# Varying a minibinder against the GINS protein Sld5

The binder covered a largely helical surface of Sld5, a subunit of the GINS DNA replication complex of Schizosaccharomyces pombe. Hydrophobic side chains lay there among arginines, histidines and acidic residues.

Target sequence: MEWDADDLLIEPTTEVENDYEDLCTQWVNERMAPDLLPFAEEIVSRVLDRIEAQRETLQLAIGTSSATSYRSVLMQTELERVKFVLRSYMRTRINKIDKYAQYIQSHPNLLLYLSSPERQYLLRHQQIVHRHYMDSFLREVPAKMNKLDDKVGNLSMVASPDMDTAVFCVVNESVEENFRVSENEYITLDKGDVLILRYSVISDYLRLGVVSLI

Starting minibinder, 70 residues: SGGDDEDDEDMKAELRELAAEINEVAKTSKSEAQAMLLYANFVLEYGPEFLEFFLSNLSPRALQIYNDLF

Predicted structure:
């Protein structure tokens, strides 16, 4: 029973390419949306599994010392691209969580958009970082400013997303009904259309996958 | 110098606990450890000495998983 290297040349499945493309779509959506989107748990889980599988394949190829240099370089380059997008997706989300921390805590529906590690981050890290900054800041700031900061912070310092931000979007699925842009303004959404719309108008369609941001 | 030292020790205690949790998870679920390490890294990147302290408390296996991601 001897099978040569030709059995190992079976082409990769399209599922692997779909995982990366799905993550890129979520990454761009998260970067371009003003608010926090639901965490793409299934996509992230599949991508993490892929990173591990590709790393193990590279380790086996190095261990045999018979791997072709071109295949190993291409596999390593792809692995680094996947890792870069995953890190960038997570960083974008953490930056939003930091920016809107108080807003998210006051809106229970937004807590559902966080992954378990993100919820732990919000509760653990924000408490420690806020206490550390306030202690350092209070040593340098006069007591008069301290009272003003408390009052202003309680009434006006809660940052919230600007839902009226203009965004570029692409239509993934044609919608049979006319789409309402404003009280008396309607447009059609045809597959492949690229539009500039206020985010608040299309945010629901974004969550349904009917549009993607660009 | 009491306030800064006390805050730093509280932060270090939290980071030891987080590292211990990740060290246990890494024994049984590499993918879950990967997710926890990604978030820990981005949480701590604003404080490089705390990141360094956190990494120094990882088991060899958890540290390898971290280095493979970054």
């Amino acid at each position: 029973m001897e099978w040569d290297a030709d059995d190992l040349l079976i082409e990769p499945t399209t599922e692997v390419e779909n995982d990366y493309e799905d993550l890129c779509t979520q990454w761009v959506n998260e970067r371009m949306a003003p608010d926090l989107l639901p965490f793409a748990e299934e996509i992230v889980s599949r991508v993490l599994d892929r990173i591990e599988a590709q790393r193990e394949t590279l380790q086996l190829a190095i261990g045999t010392s018979s791997a072709t240099s071109y295949r190993s370089v291409l596999m390593q380059t792809e692995l680094e691209r996947v890792k870069f997008v995953l890190r960038s997706y997570m960083r974008t989300r953490i930056n939003k969580i930091d920016k809107y921390a108080q807003y998210i805590q006051s809106h229970p529906n937004l807590l559902l958009y966080l992954s378990s590690p993100e919820r732990q981050y919000l509760l653990r890290h924000q408490q420690i970082v806020h206490r550390h900054y306030m202690d350092s800041f209070l040593r340098e700031v006069p007591a008069k400013m301290n009272k003003l900061d408390d009052k202003v912070g309680n009434l006006s310092m809660v940052a919230s997303p600007d839902m009226d931000t203009a965004v570029f979007c692409v239509v993934n699925e044609s919608v049979e009904e006319n789409f309402r842009v404003s009280e008396n303004e309607y447009i059609t959404l045809d597959k492949g259309d690229v539009l500039i719309l206020r985010y608040s108008v299309i945010s629901d369609y974004l969550r349904l996958g009917v549009v993607s941001l660009i | 110098s009491g306030g800064d030292d006390e805050d730093d020790e509280d932060m270090k205690a939290e980071l030891r606990e987080l590292a211990a949790e990740i060290n246990e998870v890494a024994k049984t679920s590499k993918s879950e450890a990967q997710a926890m390490l990604l978030y820990a890294n981005f949480v701590l990147e604003y404080g490089p000495e705390f990141l360094e302290f956190f990494l120094s408390n990882l088991s060899p296996r958890a540290l390898q998983i971290y280095n493979d991601l970054f």

All structures and binding outcomes described here were computed, not measured.

Binder helix 2 lay against target L48, M90, I94 and P117, while helix 1 met target R124 and I128, and helix 4 reached target R55, K83 and R87. Each mutant was made from the best design so far, called the parent, and compared with it.

## 1. F42W+D68Y

In the F42W+D68Y mutant, predicted recognition of the target was poorer than in the parent. Binder F42, in helix 2, had rested on target M90, R91 and I94, and binder D68, in helix 4, had paired with target R55. The mutant could not be placed reliably, so the cause remained unclear. The parent was kept.

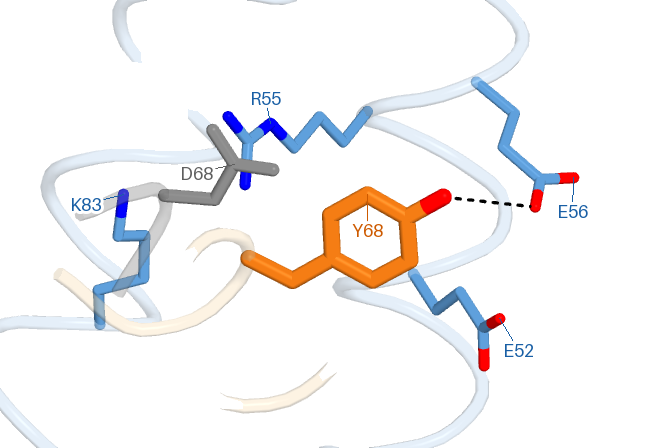
D68Y near target E52, R55 and K83, with the old side chain gray, the new one orange and target residues blue. The close-ups each come from a single predicted structure, whose polar contacts are dashed; the discussion ignores those that don't recur across predictions.

## 2. E21H+F42Q+D68Q

E21H+F42Q+D68Q left modelled target engagement comparable to the parent's. It removed the binder's F42 ring and the acidic groups that had paired with target R124 and R55. With no dependable model of the complex, this was weak evidence that those contacts were dispensable. Nothing was carried forward.

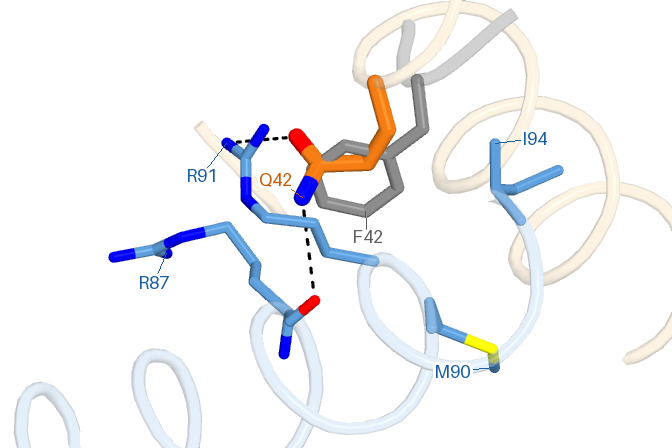
F42Q beside target R87, M90, R91 and I94.

## 3. E14H+S31K

With E14H+S31K, the binder's predicted hold tightened greatly. In helix 1, E14 had leaned on target I128; histidine kept that contact and also packed against and hydrogen-bonded to target H125. In helix 2, S31 had only grazed target L48; lysine lay along it, hydrogen-bonded to target S45 and formed a salt bridge with target D49.

Lysine's long hydrocarbon stem and charged tip plausibly suited a leucine next to an acid, although neither substitution was tested alone. This mutant became the parent.

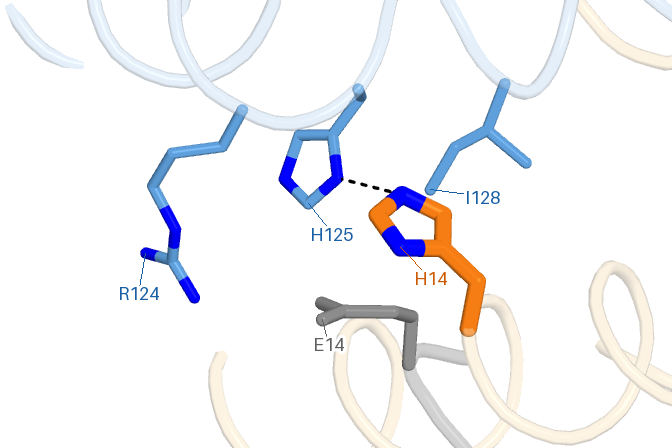
E14H with target R124, H125 and I128.

## 4. Y39I+G47S

The Y39I+G47S mutant's computed affinity rose far above the parent's. Binder Y39, in helix 2, had contacted target M90, I94, P117 and E118. Isoleucine gave up target M90 and a hydrogen bond to E118 but reached Y121, suggesting that a compact, branched side chain fitted this mostly nonpolar patch. In the following loop, G47 had scarcely met target Y133, whereas serine packed against it and made a hydrogen bond. Both substitutions were carried forward.

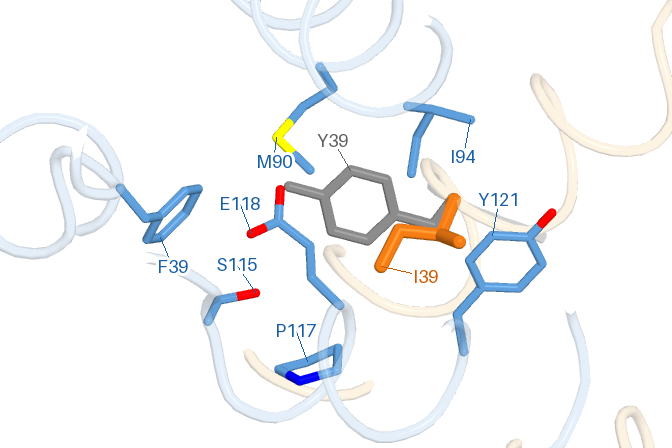
Y39I among target M90, I94, P117, E118 and Y121.

## 5. D7S+E32T+A35L

Predicted binding of D7S+E32T+A35L was judged equivalent to the parent's. In helix 1, S7 removed a negative charge near target D135 and contacted target R131. In helix 2, T32 stayed as peripheral as the glutamate had been, while L35 extended alanine's contact with target P117 to target F39 and M90. Losses elsewhere, including binder M11's packing against target V129 and H132, may have offset these gains. The parent stayed.

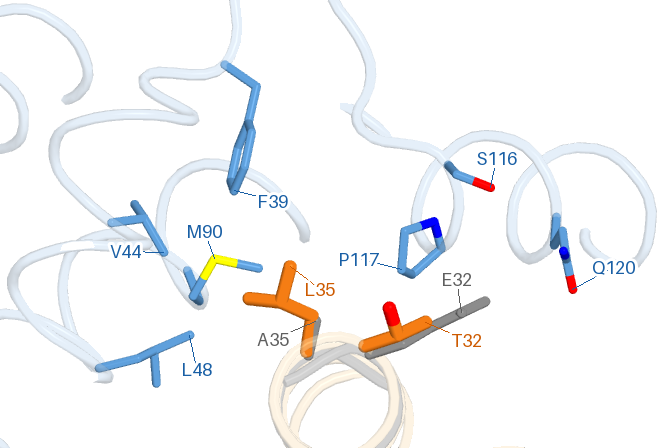
A35L and E32T with target F39, M90, P117 and Q120.

## 6. D4S+D10E

In the D4S+D10E mutant, modelled recognition about equalled that of the parent, which was retained. Binder position 4 lost its salt bridge to target R139, while position 10, previously without a stable partner, gained one to target R131. This end of helix 1 appeared able to trade charge pairs at little cost.

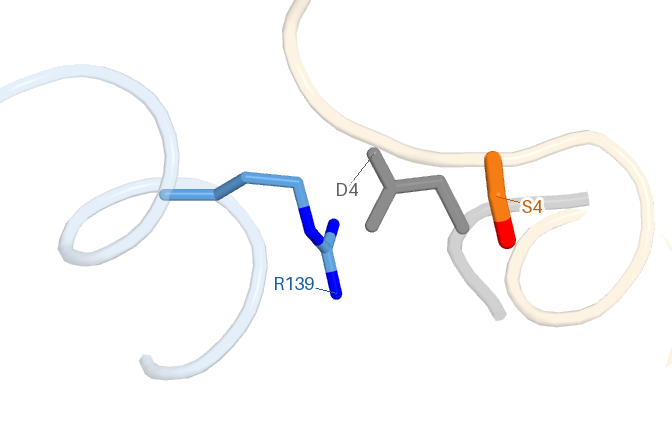
D4S beside target R139.

## 7. D4S+D7S+A35L

D4S+D7S+A35L had little effect on predicted engagement. Binder L35 again reached target F39 and M90. The serines made little contact, removing both an attraction to target R139 and a likely repulsion from target D135, and binder H14 lost touch with target H125. Broader packing again brought no net gain, and the parent stood.

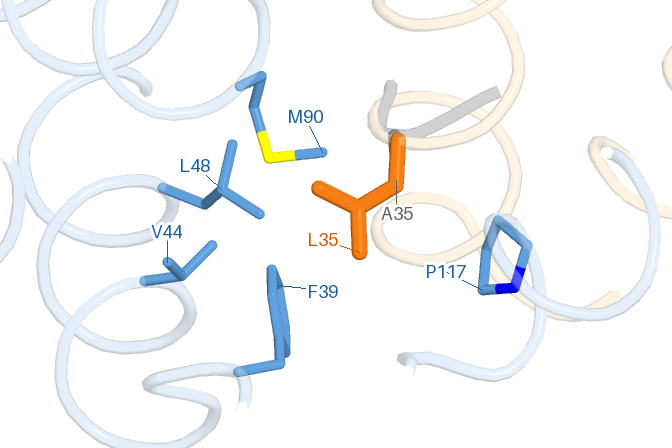
A35L among target F39, V44, L48, M90 and P117.

## 8. Q34L+S47N

With Q34L+S47N, the modelled hold on the target loosened. In helix 2, leucine rested on target L48 as glutamine had. In the loop, asparagine lost serine's hydrogen bond and packing with target Y133. That was one possible cause, but binder L38 and F42 also lost contact with target L86 and M90, respectively. The mutant was set aside.

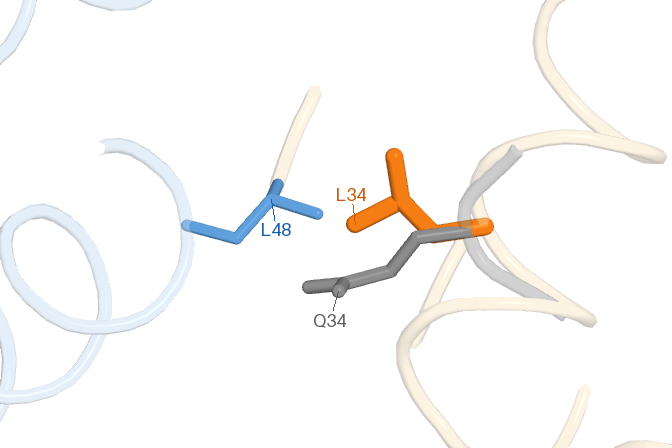
Q34L beside target L48.

## 9. A35L+L38I+Y46P

In silico, the A35L+L38I+Y46P mutant's predicted affinity improved slightly over the parent's. Binder L35 added target F39, L48 and M90 to its P117 contact, while binder I38 kept target L86 and M90 but released R87. In the loop, Y46 had lacked a consistent partner; proline settled against target Y133, although binder S47 lost its hydrogen bond there.

Since A35L had brought no gain in other combinations, the benefit may have depended on its companions. All three substitutions entered the new parent.

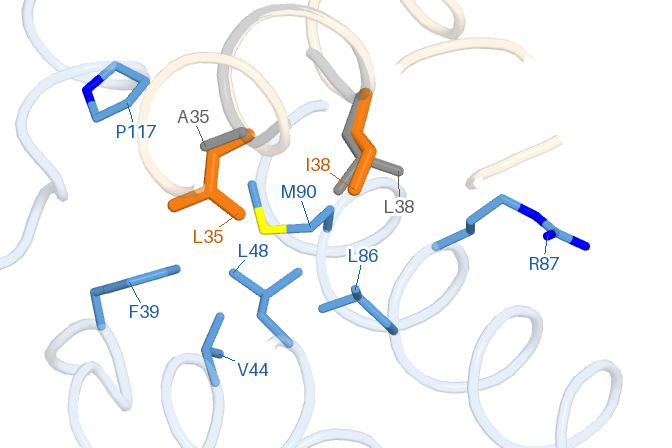
L38I and A35L with target F39, L48, L86, R87, M90 and P117.

## 10. E21V+E32D+L69F

Set against the parent, E21V+E32D+L69F was judged equivalent in computed binding. In helix 4, L69 had made a backbone hydrogen bond to target R87; phenylalanine made one to target K83 and lay across K83, L86 and R87. Binder V21 lost the salt bridge to target R124, perhaps cancelling that gain, while D32 preserved contact with target P117. None was adopted.

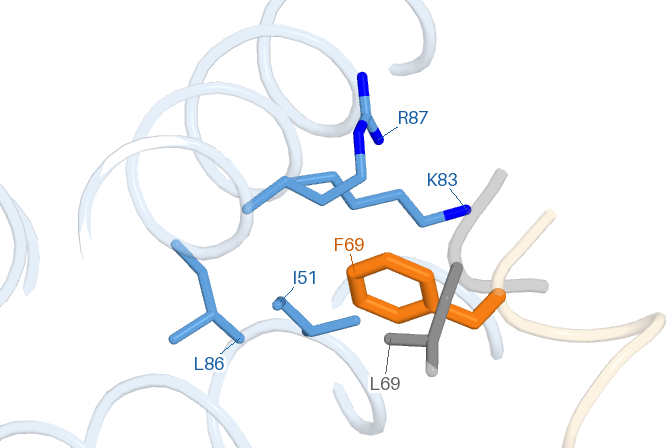
L69F with target I51, K83, L86 and R87.

## 11. H14F+F70Q

In the H14F+F70Q mutant, predicted recognition matched the parent's. Binder F14 lost histidine's hydrogen bond to target H125 but lay against target R124, Q127 and I128. At the binder's C terminus, Q70 only brushed target R87, where phenylalanine had packed. Neither lost interaction seemed essential, and the parent remained.

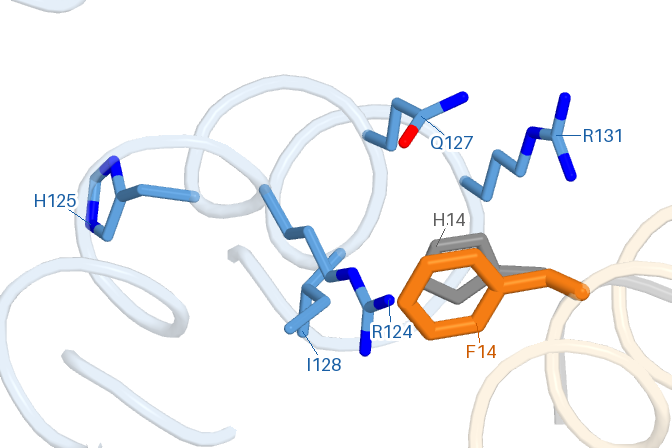
H14F near target R124, H125, Q127 and I128.

## 12. M36T+V43K+F50A

M36T+V43K+F50A gave modelled engagement comparable to the parent's and was not kept. Binder K43 retained target Y121 and exchanged valine's contacts with target V129 and Y133 for a salt bridge to target D98. The smaller T36 largely withdrew from target P117, and A50, in helix 3, lost target H132. The new charge pair may have compensated for the reduced packing.

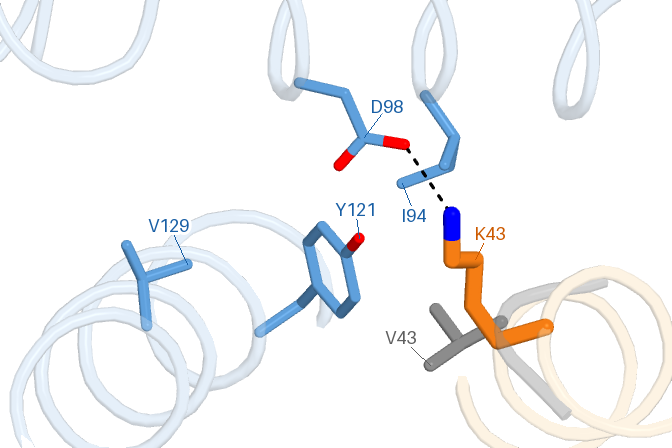
V43K with target I94, D98, Y121 and V129.

## 13. H14E+Q64E

With H14E+Q64E, the predicted hold was essentially unchanged, and the parent was retained. Binder E14 lost the hydrogen bond to target H125 and only skimmed target I128. Position 64, in helix 4, had no lasting contact in either form. That glutamate could return so cheaply suggested that S31K had supplied much of mutant 3's gain, though the surrounding sequence now differed.

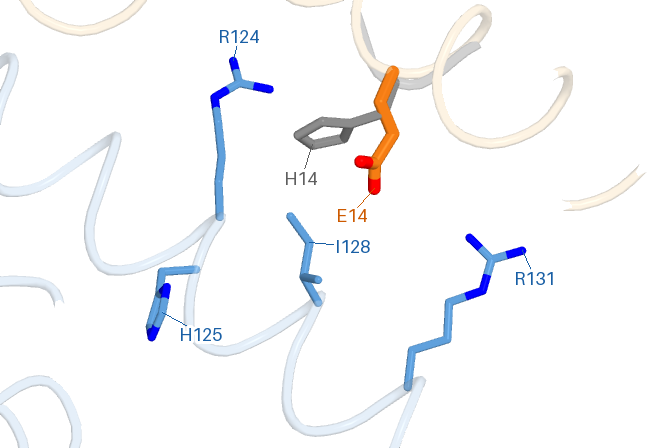
H14E near target H125, I128 and R131.

## 14. H14W+M36F

The H14W+M36F mutant's computed affinity was on par with the parent's. Tryptophan, which like histidine has a ring NH, kept the hydrogen bond to target H125 and added target V129. Binder F36 spread from target P117 to Q120 and H125. The added contacts did not explain the flat outcome, and the parent stayed.

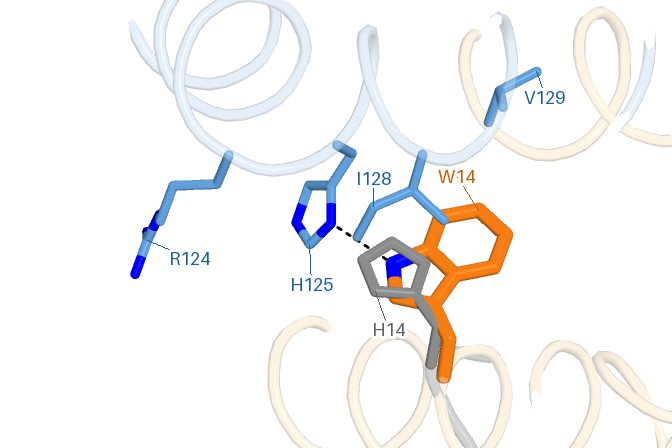
H14W with target R124, H125, I128 and V129.

## 15. M36N+I39F+S47W

Predicted binding of M36N+I39F+S47W was judged far worse than the parent's. Binder N36 still met target P117, and W47 turned a glancing contact with target Y133 into packing against V129, H132 and Y133. However, phenylalanine at binder position 39 lost target Y121, while binder E32 and L35 lost target P117 and binder F42 lost target I94. The larger rings may have unseated helix 2, but no single substitution could be blamed. The mutant was dropped.

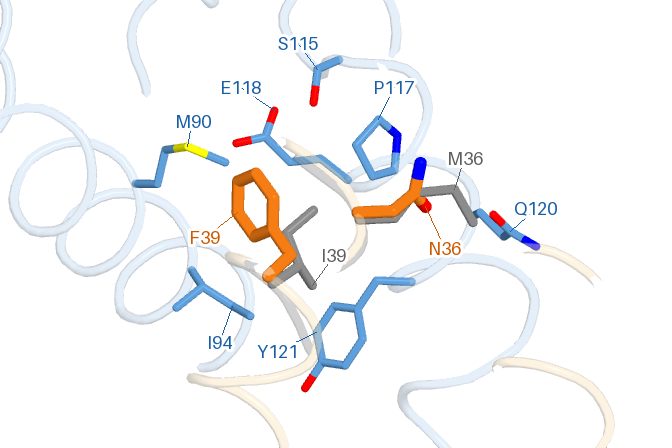
I39F and M36N with target M90, I94, P117, E118 and Y121.

## What the predictions favored

The best design was mutant 9, carrying E14H+S31K+A35L+L38I+Y39I+Y46P+G47S. Its interface was modelled with confidence, and its predicted binding was far better than the starting design's.

Final sequence: SGGDDEDDEDMKAHLRELAAEINEVAKTSKKEAQLMLIIANFVLEPSPEFLEFFLSNLSPRALQIYNDLF

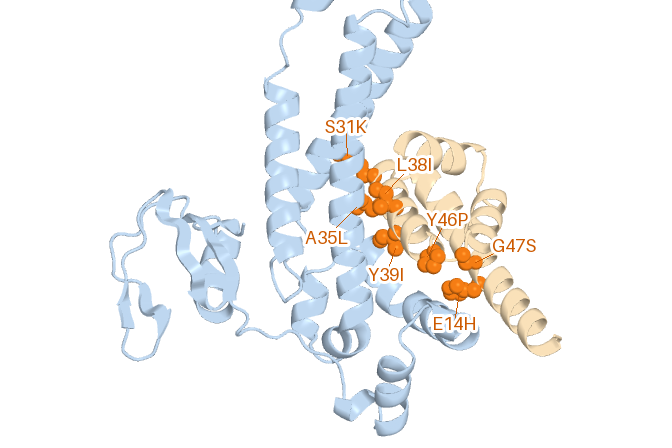
The final complex, with the target pale blue, the binder pale orange and side chains that differ from the start as orange spheres.

The predictions favored an interface centered on binder helix 2, with lysine at 31 facing target S45 and D49. Aliphatic side chains at binder 35, 38 and 39, alongside F42 and V43, covered the patch around target M90, I94, P117 and Y121. In the binder's adjoining loop, compact proline and serine at 46 and 47 were favored beside target Y133. Binder positions 4, 7, 10 and 14 tolerated varied chemistry, and extra contacts there brought no clear benefit in the later mutants.

The combinations to avoid were aromatics at binder 39 and 47 with asparagine at 36, Q34L+S47N and, with less structural support, F42W+D68Y. Because substitutions always came in groups, each preference at a single position remained an inference.